Biochemist: The target is a bacterial DUF433 domain-containing protein: MKLDRITINPARMNGQPSIRDLRLTVRRVIELLALYPDRDDLRREYPELEDEDIRQALLYAAACLDDRIVESPVTYEVDPSASIAAH

The starting nanobody is: QVQLQESGGGLVQAGSSLRLACAATGSISRINSMGWYRQAPGKQRGMVAIIFKPGITGYADSVKGRFTISRDNAKNTVYLQMNSLKPEDTATYYCHANLSIFLSLDNEEYNYWGQGTQVTVSS

Here is the predicted structure of the unmutated complex.
Amino acid sequence: MKLDRITINPARMNGQPSIRDLRLTVRRVIELLALYPDRDDLRREYPELEDEDIRQALLYAAACLDDRIVESPVTYEVDPSASIAAH
Amino acid sequence: QVQLQESGGGLVQAGSSLRLACAATGSISRINSMGWYRQAPGKQRGMVAIIFKPGITGYADSVKGRFTISRDNAKNTVYLQMNSLKPEDTATYYCHANLSIFLSLDNEEYNYWGQGTQVTVSS
Repeated sequence: MKLDRITINPARMNGQPSIRDLRLTVRRVIELLALYPDRDDLRREYPELEDEDIRQALLYAAACLDDRIVESPVTYEVDPSASIAAH
Repeated sequence: QVQLQESGGGLVQAGSSLRLACAATGSISRINSMGWYRQAPGKQRGMVAIIFKPGITGYADSVKGRFTISRDNAKNTVYLQMNSLKPEDTATYYCHANLSIFLSLDNEEYNYWGQGTQVTVSS
């Protein structure tokens, strides 16, 4: 998984994961998705935010929530077509 | 609770290399990032390098190209390979772990620190 839109710079935003060279953190993008459930409204208010930026912010957050990274695999089914962690 | 143990510090000549290690124990499944900070006498503690759970890394400008952070998930250990050391790299190096996915530094319950290991680079 290549997340080349997600940047980390200790000199900016206290090193928080951020979008490209924008002053937008991954956290803020996720908040904006909740605040603007209609993607056309989001695009009008934040025209600098590209669809790939949103996709990678969500992938970053999902990877951080995956509890299998640290442990031996726990046997359970994961539906690769699902957009939620309902398993 | 997370416990962090640093190792690998020492006294070296300029131009030399060192490799620091930080082993994490305890509630390690909750860790979202690990990294290294350093503090020289009379200076504030500053971030040197960090690695996040998905594998994305960040470096201070002063160490880019010379230092490399890496992680061994089987050992729950992060490493800092420090090449081309300069006297300016002399500091106490602290291992850091953060439990938030967004790196929340203000909440002490999300932040864990090692006791530090001294790196001294002589000219």

Structural biologist: All structures and binding effects here are computed with a model, not measured.

Biochemist: Numbering sequentially along each chain, what do the nanobody substitutions N32I, I56M, Y59F and Y110D do together?

Structural biologist: The original residues have no assignable contacts, since the starting design cannot be reliably docked. The variant is predicted to improve binding and becomes the current lead. Ile32 in CDR1 packs against the target's Cys64, and Met56 in CDR2 against its Leu3, Ile6, Ile8 and Tyr60. Phe59 only grazes the target, and Asp110 makes no lasting contact. Hydrophobic packing probably helps, but no single substitution can take the credit.

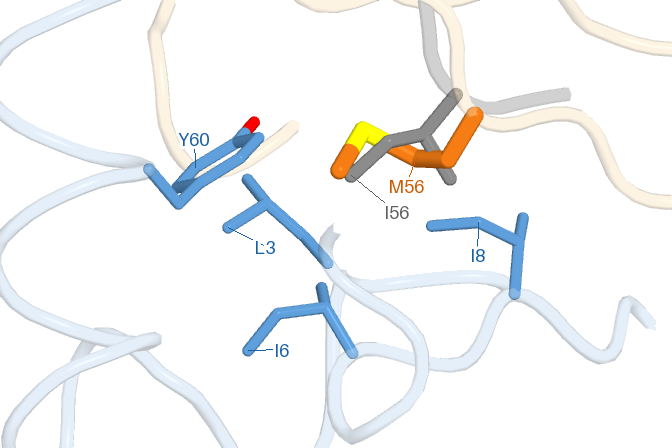
I56M beside the target's Leu3, Ile6, Ile8 and Tyr60, with the old side chain gray, the new one orange and target residues blue. Dashes in these pictures mark polar contacts in a single prediction; a bond that most other predictions lack is treated as absent in the text.

Biochemist: What about I32Y, at the residue touching the target's Cys64?

Structural biologist: Predicted affinity is much lower, and no reliable binding mode remains. The aromatic ring may be too bulky here.

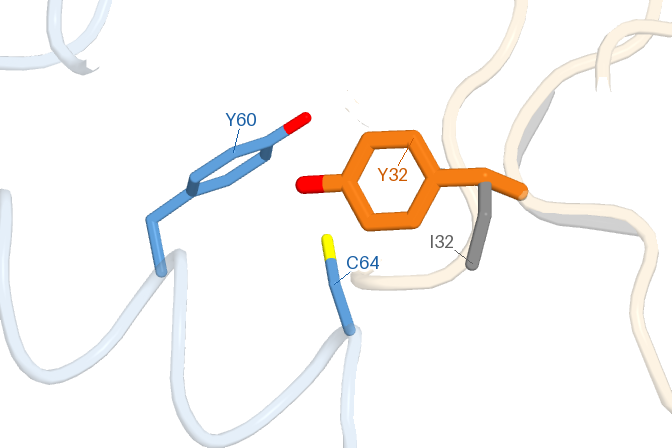
I32Y overlaid on the earlier pose, with the target's Tyr60 and Cys64.

Biochemist: What does F52L do in CDR2?

Structural biologist: Phe52 lies against the target's Ile8, Pro17 and Tyr60. With leucine, the modelled interface deteriorates and the pose becomes uncertain. Leucine is still hydrophobic, but probably cannot span those residues as a broad, flat ring does.

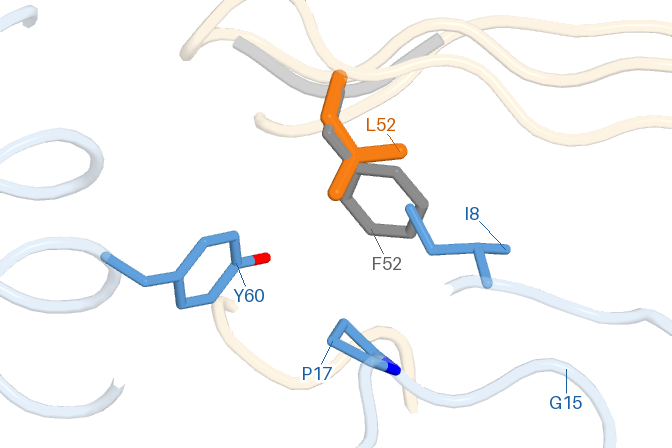
F52L with the target's Ile8, Gly15, Pro17 and Tyr60.

Biochemist: And I32L, swapping the isoleucine on the target's Cys64 for its isomer?

Structural biologist: This is expected to be a much weaker binder, with no dependable pose. Size and hydrophobicity hardly change, so isoleucine's branch close to the backbone may be what fits.

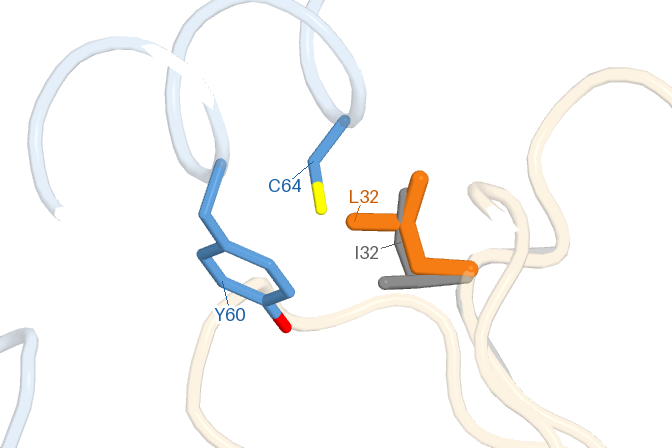
I32L overlaid on the earlier pose, with the target's Tyr60 and Cys64.

Biochemist: How does S104D fare in CDR3?

Structural biologist: Ser104 has no persistent contact with the target. The substitution is predicted to stabilize the complex and joins the current lead. Asp104 makes no steady contact either, but the nanobody's Ile101 gains packing against the target's Tyr60. The effect may be indirect, through the loop's conformation.

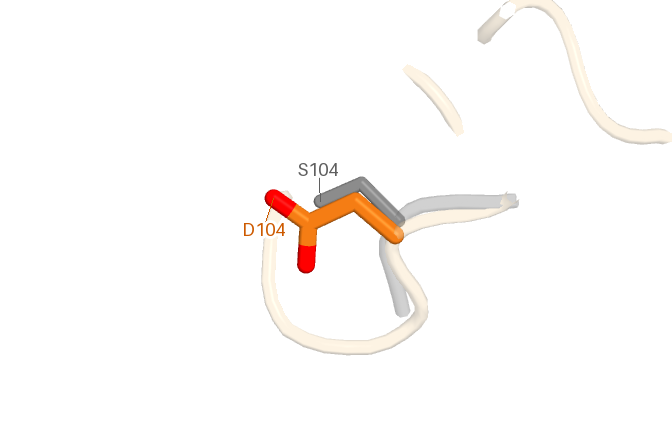
S104D, with no target residue close enough to be drawn.

Biochemist: What happens with I101M in the same loop?

Structural biologist: Ile101 makes a backbone hydrogen bond to the target's Tyr60 and packs against Tyr60, Cys64 and Leu65. The modelled interface improves, so Met101 is carried forward. It keeps those interactions and also reaches the target's Ala61. A longer, flexible side chain probably follows this helix surface more closely.

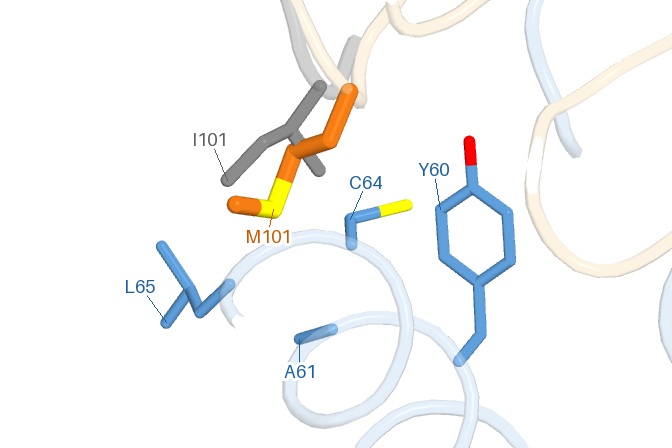
I101M with the target's Tyr60, Ala61, Cys64 and Leu65.

Biochemist: And M56V, where methionine touches the target's Leu3, Ile6, Ile8 and Tyr60?

Structural biologist: That is predicted to impair binding. The pose shifts, and valine keeps the aliphatic partners but loses Tyr60. It is probably too short to bridge the whole patch.

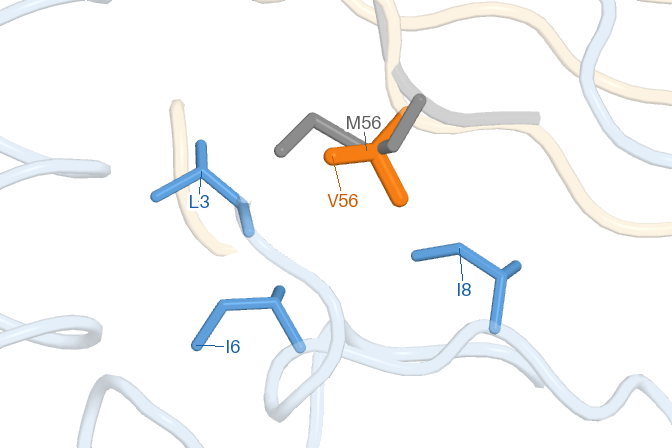
M56V with the old binder overlaid on the new pose, showing the target's Leu3, Ile6 and Ile8.

Biochemist: Suppose G26L, F52L, F102Y and L103K come together?

Structural biologist: Gly26 in CDR1 has no stable contact, while Phe52 meets the target's Ile8, Pro17 and Tyr60. In CDR3, Phe102 rests on the target's Val26, Arg27 and Ile30, and Leu103 on its Gly15 and Gln16. The combination is predicted to destabilize the complex severely, leaving no trustworthy pose. F52L was already unfavorable alone. Adding a hydroxyl and a charge at packing positions could cost more, but the effects cannot be separated.

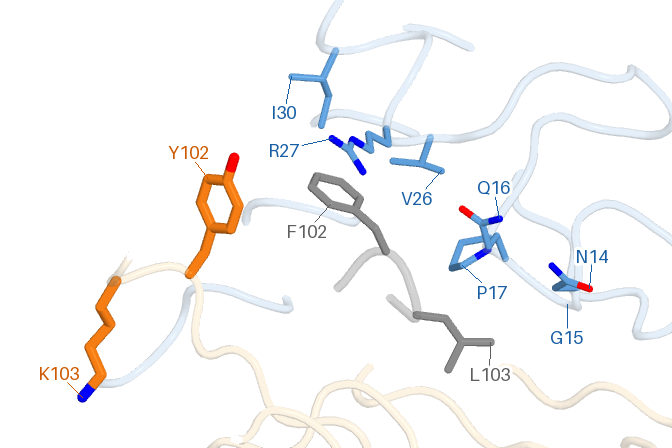
F102Y and L103K overlaid on the earlier pose, with the target's Asn14 to Pro17, Val26, Arg27 and Ile30.

Biochemist: What about G58N in CDR2?

Structural biologist: Gly58 just brushes the target's Ile8 and Pro10. Predicted affinity is far lower, and the nanobody can no longer be placed with confidence. There may be little room for a side chain, or the backbone may need glycine's flexibility.

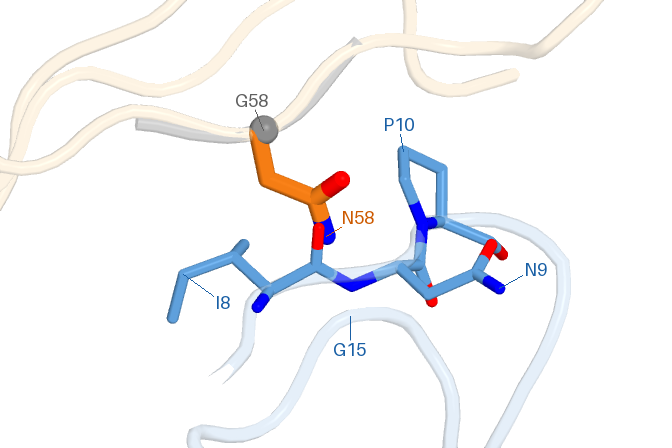
G58N overlaid on the earlier pose, with the target's Ile8, Asn9, Pro10 and Gly15.

Biochemist: How does the variant with G26I, S29D, T57V and F59L compare?

Structural biologist: Gly26 has no regular partner. The others touch the target lightly: Ser29 at Glu71, Thr57 at Ile8, and Phe59 at Ile8 and Pro10. The modelled interface deteriorates sharply. Ile26 and Asp29 make no steady contact, Val57 still grazes Ile8, and Leu59 grazes only Pro10, while the nanobody's Met47 gains packing on the target's Gly15. These small changes don't explain the loss. Repulsion between Asp29 and Glu71 is possible, but untested alone.

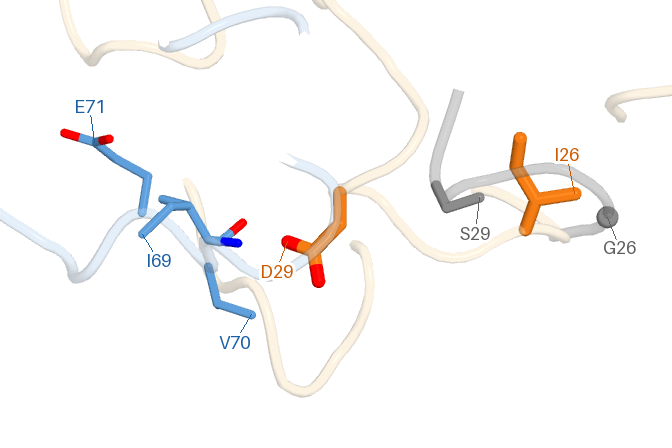
S29D and G26I with the old binder overlaid on the new pose, showing the target's Ile69, Val70 and Glu71.

Biochemist: And G58S, at the glycine beside the target's Ile8 and Pro10?

Structural biologist: It is predicted to impair binding greatly, with no reliable pose. Since even serine behaves like asparagine, this position probably needs glycine.

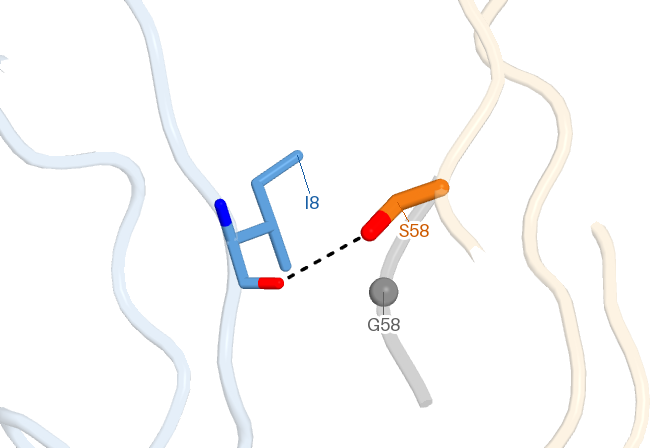
G58S with the target's Ile8.

Biochemist: What does L103V do, given that leucine packs against the target's Gly15 and Gln16?

Structural biologist: The variant is expected to be a far weaker binder. The pose moves, and valine sits against Gln16 and Pro17, losing Gly15. Its shorter reach may force a less favorable fit against this target loop.

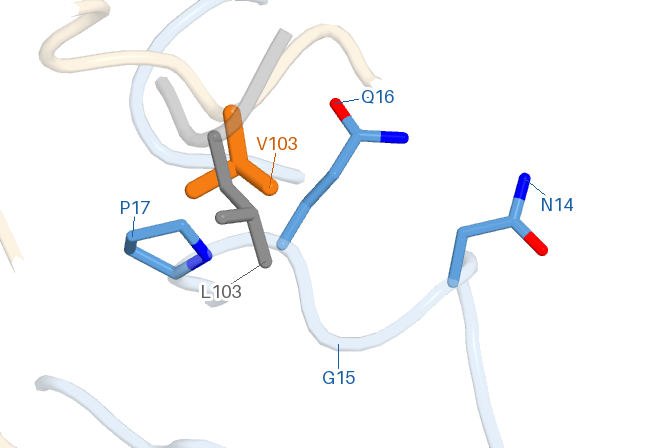
L103V with the target's Asn14, Gly15, Gln16 and Pro17.

Biochemist: And S29T, at the serine skimming the target's Glu71?

Structural biologist: Predicted affinity is essentially unchanged, and the current lead stays. Threonine has no steady contact, suggesting that the touch on Glu71 contributes little.

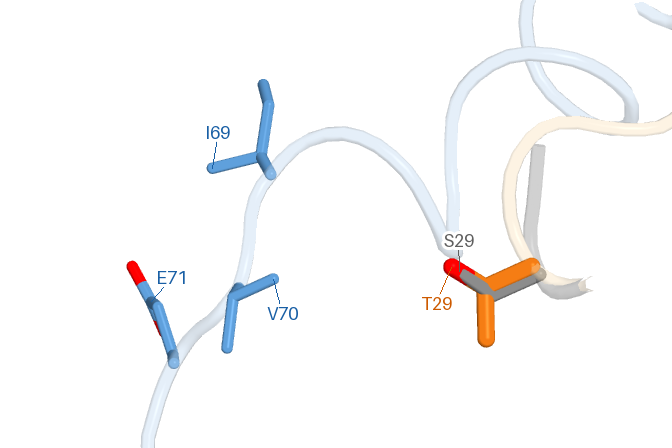
S29T with the target's Ile69, Val70 and Glu71.

Biochemist: What happens with F52D, replacing the ring that contacts the target's Ile8, Pro17 and Tyr60?

Structural biologist: It is predicted to destabilize the complex greatly. In a shifted pose, Asp52 hydrogen-bonds to Tyr60 and packs against it, but loses Ile8 and Pro17. The nanobody's Met56 also loses Ile8, and its Met101 loses both the hydrogen bond and the packing with Tyr60. A new polar bond apparently cannot replace a ring that helps seat the neighboring residues.

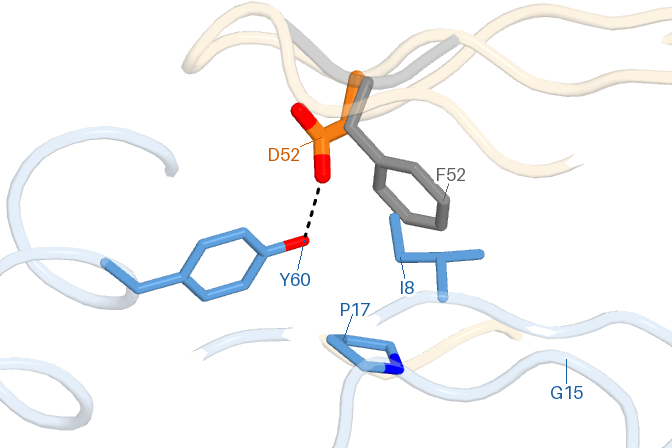
F52D with the target's Ile8, Gly15, Pro17 and Tyr60.

Biochemist: How about L103Y, at the leucine on the target's Gly15 and Gln16?

Structural biologist: The modelled interface is about as good as before, so the current lead keeps leucine. Tyrosine retains both contacts, although the nanobody's Met101 loses its packing on the target's Tyr60. Taken with valine, this suggests that sufficient reach matters more than exact shape.

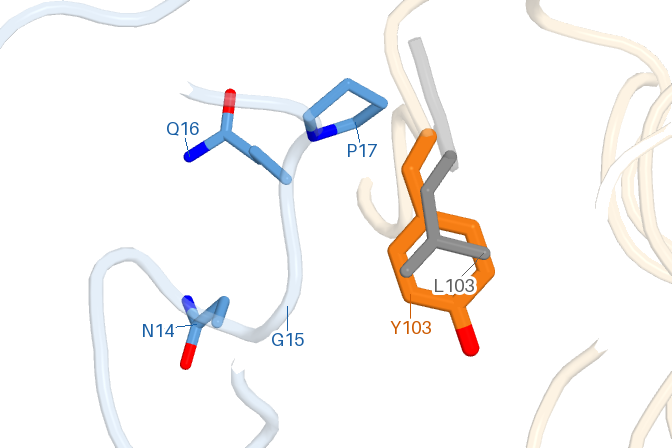
L103Y with the target's Asn14, Gly15, Gln16 and Pro17.

Biochemist: And P54H in CDR2?

Structural biologist: Pro54 nestles against the target's Tyr60, Ala63 and Cys64. With histidine, predicted affinity is much lower and no convincing pose emerges. Proline probably provides both a compact nonpolar surface and a restrained loop, which the larger, more polar histidine cannot.

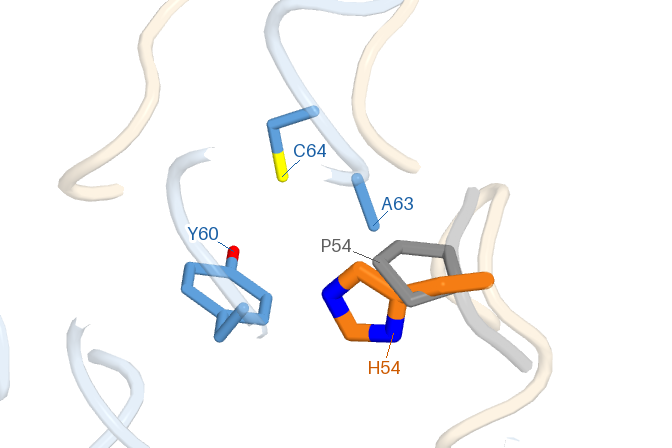
P54H overlaid on the earlier pose, with the target's Tyr60, Ala63 and Cys64.

Biochemist: Which design is best overall?

Structural biologist: The one carrying N32I, I56M, Y59F, I101M, S104D and Y110D: QVQLQESGGGLVQAGSSLRLACAATGSISRIISMGWYRQAPGKQRGMVAIIFKPGMTGFADSVKGRFTISRDNAKNTVYLQMNSLKPEDTATYYCHANLSMFLDLDNEEDNYWGQGTQVTVSS

It is expected to be a far stronger binder than the starting design, though its modelled interface is only moderately certain.

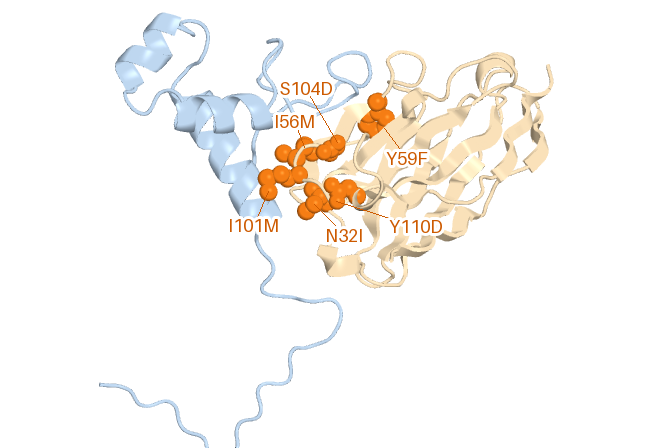
The final complex, with the target pale blue, the binder pale orange and side chains that differ from the start as orange spheres.

Biochemist: What does this target want from a binder?

Structural biologist: The predictions favor well-fitted hydrophobic packing around the target's Tyr60 and Cys64 and its nearby N-terminal residues. On the nanobody, that means a branched isoleucine at 32, an aromatic ring at 52, a compact proline at 54, and long, flexible methionines at 56 and 101. Position 103 needs the reach of leucine or tyrosine, and aspartate is preferred to serine at 104, perhaps indirectly.

The nanobody's Phe102 covers the target's Val26, Arg27 and Ile30, and its framework Met47 packs on Pro10. Its Lys53 packs on the target's Cys64 and hydrogen-bonds to the backbone of Asp66. None of these nanobody residues was varied alone, so their requirements are less clear.

The predictions argue against shortening the side chains at 56 or 103, losing the ring at 52, placing leucine or tyrosine at 32 or histidine at 54, and adding a side chain at Gly58, however slight its contacts appear.